# A helical minibinder on a phage ABA sandwich domain

The surface that this binder covers on its target, a phage ABA sandwich domain-containing protein from Enterobacterales, consists mostly of strands. They expose aromatic and aliphatic side chains, with charged loops nearby. The binder, 66 residues long, lays two helices across them.

Target sequence: MKLKTSELTGLALDYAVAIAQRWEIVIITEYSPSTDWEQCGQLIEKYIDDLTHMAFRGDHWVANCRAVLVDDFSIFKTQTGDTPQIAICRAVVAAQSGDEVDIPDELLEGV

Starting binder: NEKEEELKKEEKILHRYLRIEAIYFVFYLAEALGLSDDETQELLDISNRLVPLFMIRYKAANRAAQ

Backbone model:
Amino acid sequence: MKLKTSELTGLALDYAVAIAQRWEIVIITEYSPSTDWEQCGQLIEKYIDDLTHMAFRGDHWVANCRAVLVDDFSIFKTQTGDTPQIAICRAVVAAQSGDEVDIPDELLEGV
Amino acid sequence: NEKEEELKKEEKILHRYLRIEAIYFVFYLAEALGLSDDETQELLDISNRLVPLFMIRYKAANRAAQ
């Protein structure tokens, strides 16, 4: 099922991050960067150019990840999330896989 | 040369500044106008395409003025 990267959470988001890093099938119950700071922290160092907390306008986290180089300047992908880990993971997915991703139906929580 | 390296440094500083300021402006508009999450994301996506295009034109114009 194709879903918007900006709406991914939970197992669907964790799966998308693994695919964005070009992992083959992974044990999804052991990879949870959207909720685990240690795993998310590895993504920050490798992928994230900016992380901003928009506390004065609501409690949102905003992450930027460079995607495509045009001349000397990158086009970035900007994503938000209720937690820093969600924003970071969405930004990595958006930059590496795009604004829509294909998620196996068995990973879709609440649908 | 030293002049070119200074221009590259100035361009990178401006690019980062514009990118960050555009994000703040988008969220300011979203809050002030009550934009949906989808509308806010659309503005972010537009901004992320336009800022580097502006930088390409700025680079050309600024270097031509040297």

All structures and outcomes here are computed predictions, unverified by measurement. Each step makes one or more swaps in the baseline, the best binder so far.

## Polar contacts and the edges of the site

Relative to the starting baseline, D38A/M55S weakens the predicted association. Binder D38 had formed a salt bridge with target K4, despite lying near target E7, and binder M55 had rested against target F73. Shortening these helix 2 side chains plausibly costs both interactions, but the variant cannot be placed reliably, and neither swap can be blamed alone.

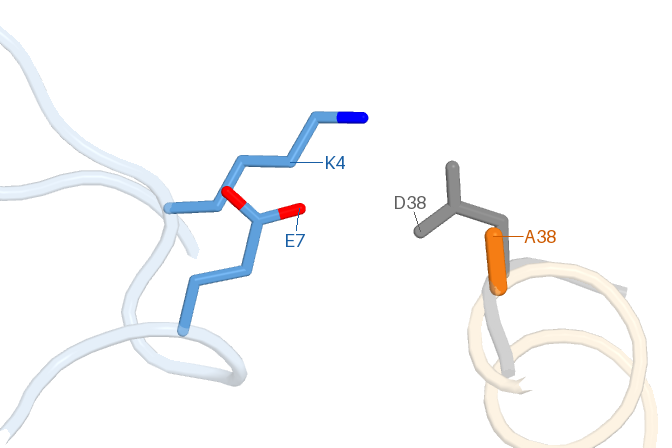
D38A near target K4 and E7, with the old side chain gray, the new one orange and target residues blue. The close-ups each come from a single predicted structure, whose polar contacts are dashed; the text follows the consensus of the predictions, so the two can differ.

With E11D/Y28L, both in helix 1, modelled affinity decreases. Binder E11 had leaned on target F73, which a shorter aspartate may struggle to reach, while binder Y28 had no stable partner. The modelled complex is too uncertain to reveal new contacts.

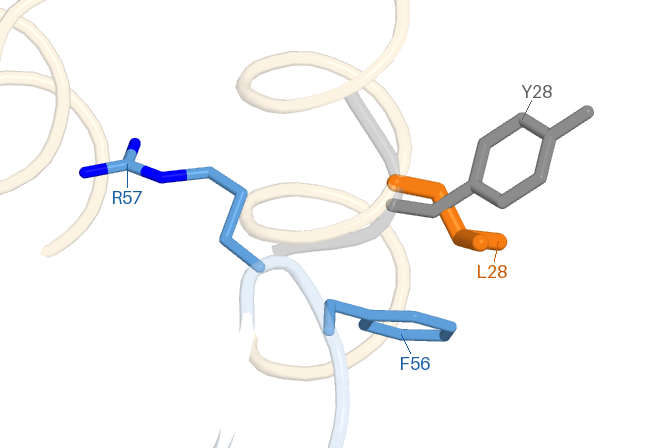
Y28L on the binder, beside target F56 and R57.

Carrying D38S/N48H, the design is expected to bind more weakly. Binder N48 had lain against target F76, hydrogen bonding to its backbone and to target T78. A histidine ring may not reproduce that amide geometry, and serine removes the charge facing target K4. Either could matter, though the binder's placement is again uncertain.

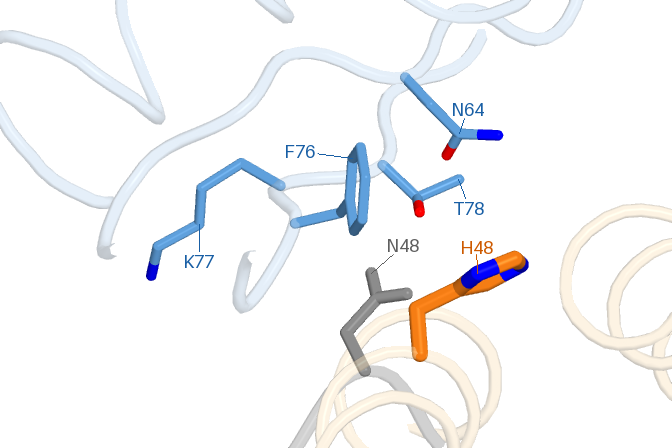
N48H among target N64, F76, K77 and T78.

According to the prediction, Y28F makes the binder no better or worse at holding the target. Tyrosine had no lasting contact and phenylalanine only grazes target F56, so the hydroxyl seems dispensable. The starting design remains the baseline.

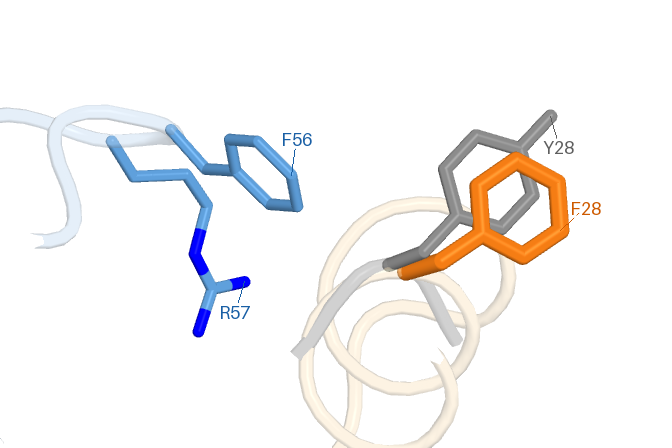
Y28F beside target F56 and R57.

## The face of the strands

I23V/V51I strengthens the predicted association. On helix 1, binder I23 had only brushed target M54, V62, N64 and T78, whereas valine settles against M54 and V62. On helix 2, the longer I51 reaches target F76, where V51 had no regular contact. Closer hydrophobic packing may outweigh the accompanying loss of the salt bridge to target K4. Both swaps enter the baseline.

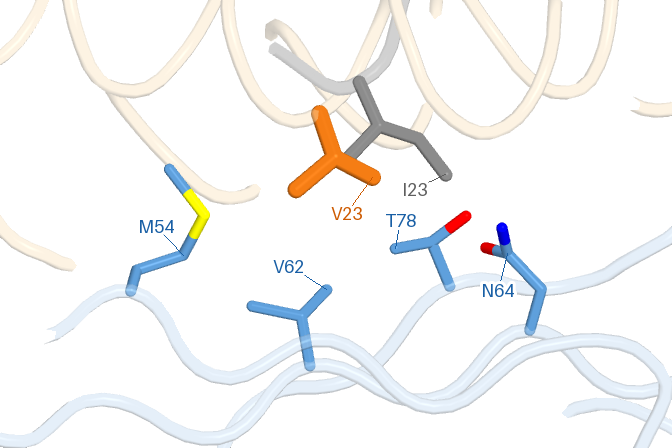
I23V facing target M54, V62, N64 and T78.

With H15F, computed affinity falls sharply. This helix 1 residue keeps its contact with target F73 and adds F76, but binder I51 loses F76 and binder N48 shifts its backbone hydrogen bond from target T78 to F76. The larger ring may compete with its neighbors: a gained contact can displace others.

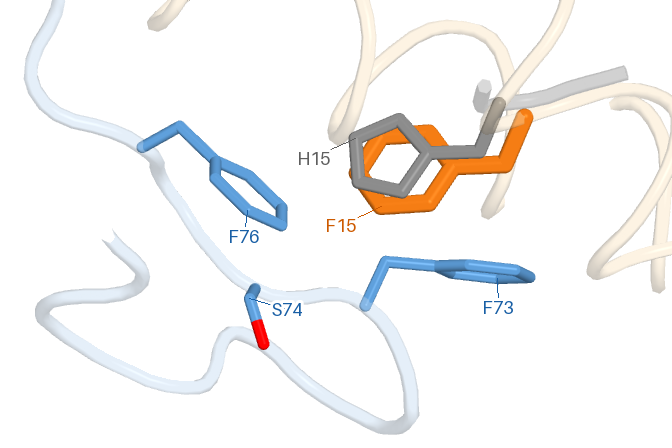
H15F beside target F73, S74 and F76.

Carrying the reversal V23I, the design is expected to bind more weakly. Isoleucine still meets target M54 and V62, but binder F27 loses target H60 and binder N48 loses target K77. The extra carbon perhaps alters how the helices sit. This step isolates a benefit from valine, which stays.

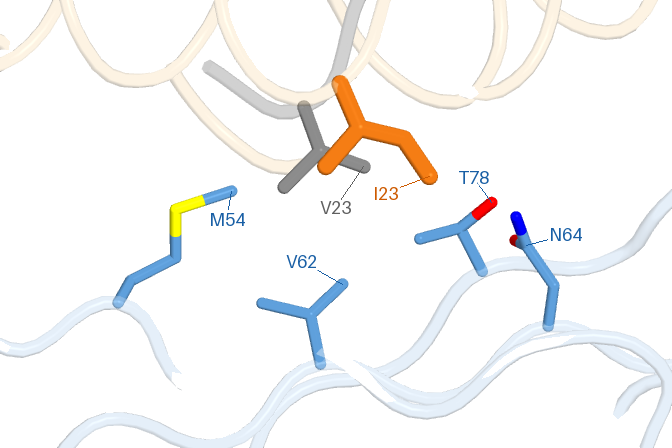
V23I facing target M54, V62, N64 and T78.

R49I leaves the predicted hold about the same. Neither side chain at this helix 2 position engages the target consistently, and a new contact between binder P52 and target S74 brings no evident gain. The swap is not kept.

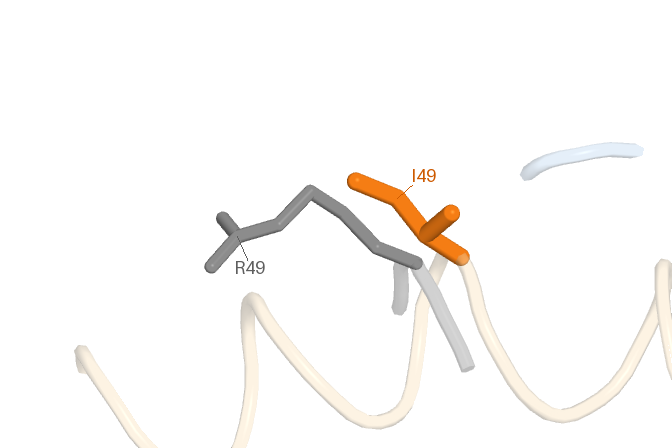
R49I on the binder, with no target residue close enough to draw.

Relative to the baseline, H15F/V23I weakens the modelled association. Binder F15 spreads from target F73 onto S74 and F76, binder I51 again loses F76, and binder residue 23 loses target M54. The penalty is smaller than for H15F alone, so the effects do not simply add; the contacts do not explain why.

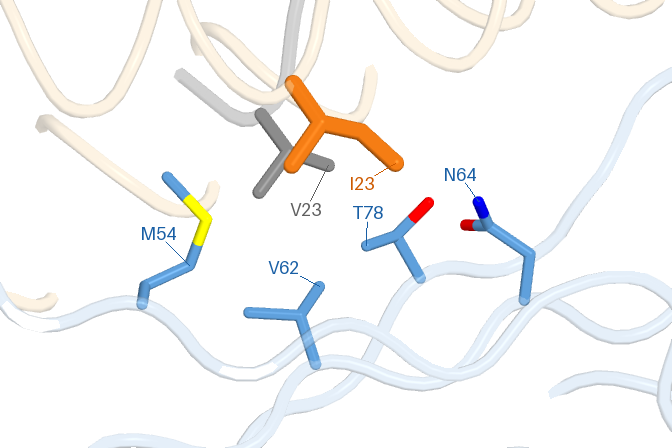
The V23I swap of this pair, with target M54, V62, N64 and T78.

## The acidic loop and its neighboring strand

With I20R/K59R, predicted affinity drops steeply. Binder R20 presses against target D50, which isoleucine had only skimmed. Binder R59 preserves lysine's salt bridges to target D71 and D72 and its contact with F73. Elsewhere, binder V23 and F27 lose target M54 and H60, respectively. Disturbed packing may be responsible, but the swaps cannot be separated.

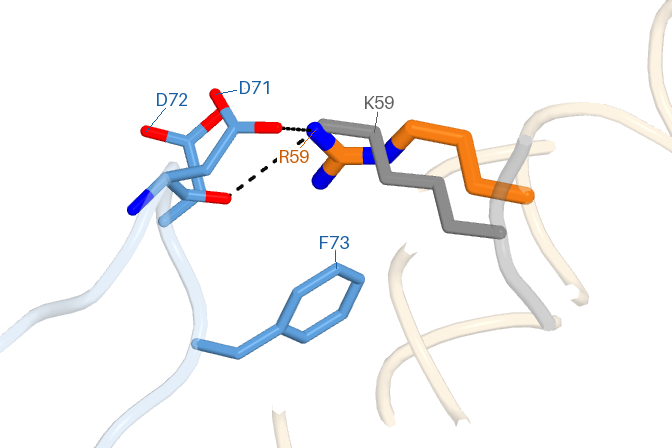
K59R beside target D71, D72 and F73.

Carrying L35F/K59E, the design is expected to bind far more weakly. In the binder's loop, F35 makes a backbone hydrogen bond to target R57, which leucine had scarcely reached. Binder E59, however, loses the salt bridges to target D71 and D72, and binder residues 11, 15 and 59 all leave target F73. Repulsion from the acidic loop is a likely cause, though K59E is not tested alone.

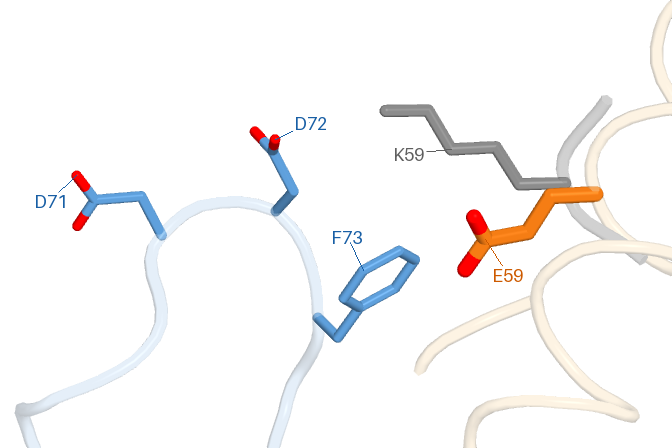
K59E beside target D71, D72 and F73.

According to the prediction, P52V makes the binder far better at holding the target. Proline had touched target I75 and F76; valine nestles among target V70, F73 and I75, and binder D38 regains its salt bridge to target K4. The branched side chain probably suits this hydrophobic patch. Valine also restores the backbone NH that proline lacks, which may regularize helix 2. P52V joins the baseline.

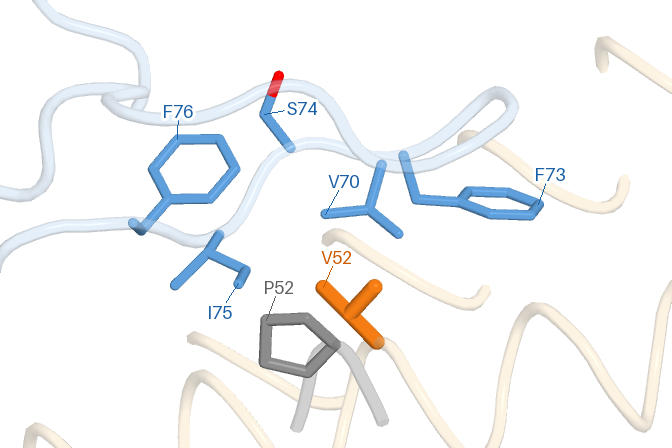
P52V among target V70, F73, S74, I75 and F76.

On this new baseline, R49I does not appreciably alter the predicted association. Binder R49 now lies against target I75, and isoleucine does likewise. Either side chain can apparently supply the nonpolar surface needed, and arginine stays.

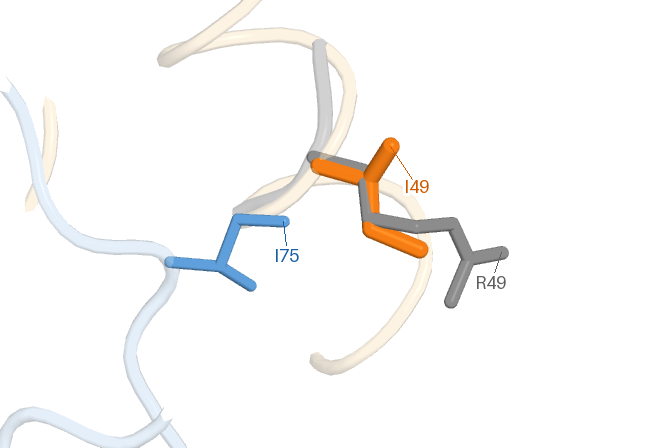
R49I next to target I75.

## The R57 loop and the adjoining face of the target

With D37E, modelled affinity roughly matches the baseline. Binder D37, near the start of helix 2, forms a salt bridge with target R57, while the longer glutamate makes only glancing contact. That particular bridge therefore seems inessential. The baseline keeps aspartate.

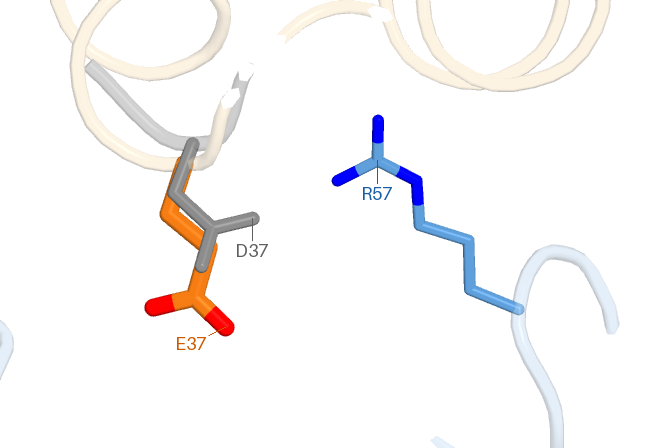
D37E next to target R57.

Carrying H15F/V23I, now alongside V52, the design is expected to bind more weakly. Binder F15 touches target F73 and F76, as histidine already does, and binder I23 adds target M54. Despite gains elsewhere too, binder E11 loses target F73 and binder K59 loses its bridge to target D71. The added bulk may unsettle the fit at the acidic loop.

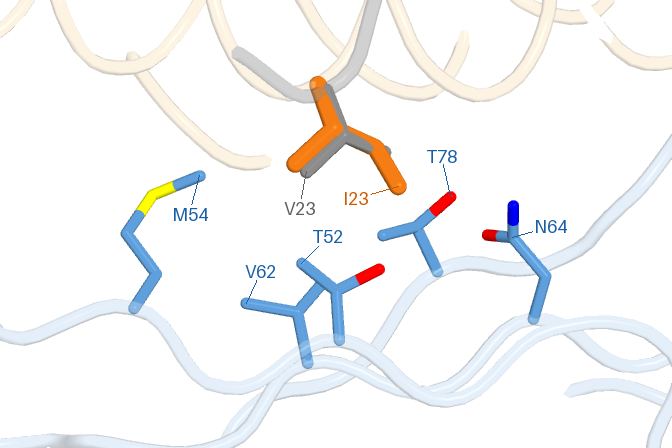
V23I with target T52, M54, V62, N64 and T78.

D37L worsens the predicted hold. Leucine gives up the salt bridge to target R57 and merely brushes target H60. Since glutamate is tolerated without that bridge, the position probably benefits from negative charge, or simply polarity, near the basic loop.

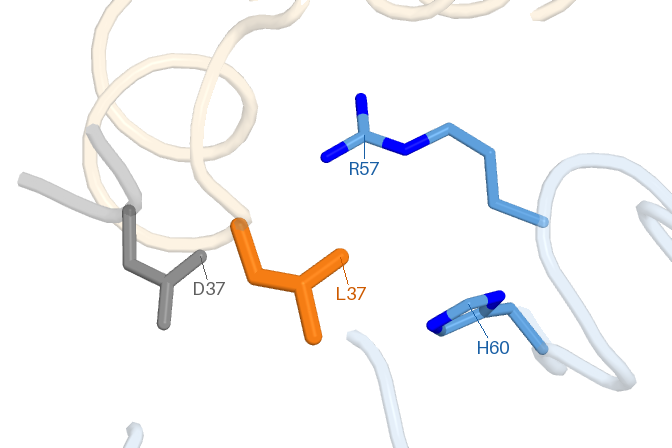
D37L near target R57 and H60.

Relative to the baseline, F27P/K59R greatly weakens the predicted association. Binder F27 had covered target M54, F56, V62 and T80; proline retains only F56. Binder R59 keeps its salt bridges, but binder R16 loses its bridge to target D50. Proline plausibly both strips away packing and distorts helix 1, although a cost from K59R cannot be excluded.

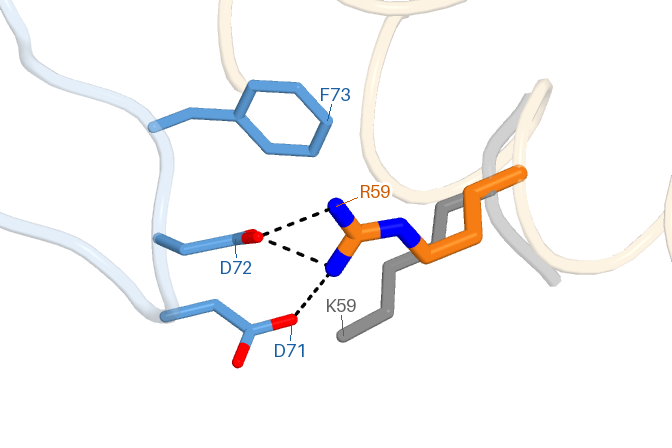
The K59R swap of this pair, with target D71, D72 and F73.

## What this target wants from a binder

The best design carries I23V/V51I/P52V. Its interface is modelled with confidence, and it is predicted to bind far better than the starting design.

Final binder: NEKEEELKKEEKILHRYLRIEAVYFVFYLAEALGLSDDETQELLDISNRLIVLFMIRYKAANRAAQ

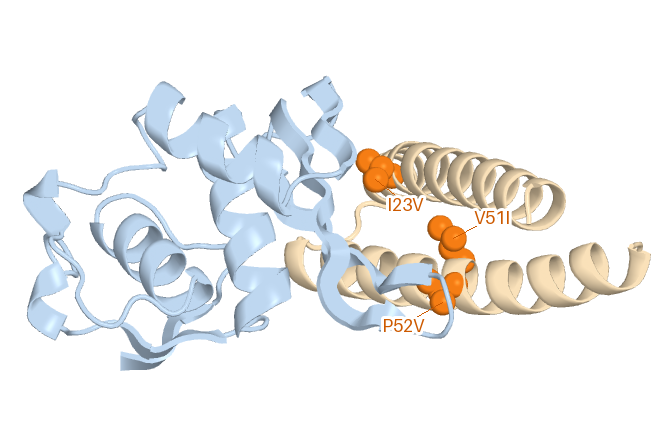
The final complex, with the target pale blue, the binder pale orange and the side chains changed by I23V/V51I/P52V as orange spheres.

The predictions favor well-fitted hydrophobic side chains over sheer bulk. The clearest cases are valine at binder position 52, against target V70, F73 and I75, and valine rather than isoleucine at binder position 23, against target V62. Binder I51 accompanies them, though its own contribution is unresolved.

Around these, the favored binder keeps histidine at 15 beside target F73 and F76, and an acidic residue at 37 near target R57. It also keeps an aromatic ring at 27 over target M54 and V62, a hydrogen-bonding amide at 48 against target F76 and T78, and lysine at 59 facing target D71 and D72. Support for those three comes only from paired swaps. Binder positions 28 and 49 tolerate phenylalanine and isoleucine, respectively, without gain.

The predictions argue against phenylalanine at binder position 15 and leucine at 37. They also disfavor proline within the contacting helices and, less directly, a negative charge facing the target's acidic loop.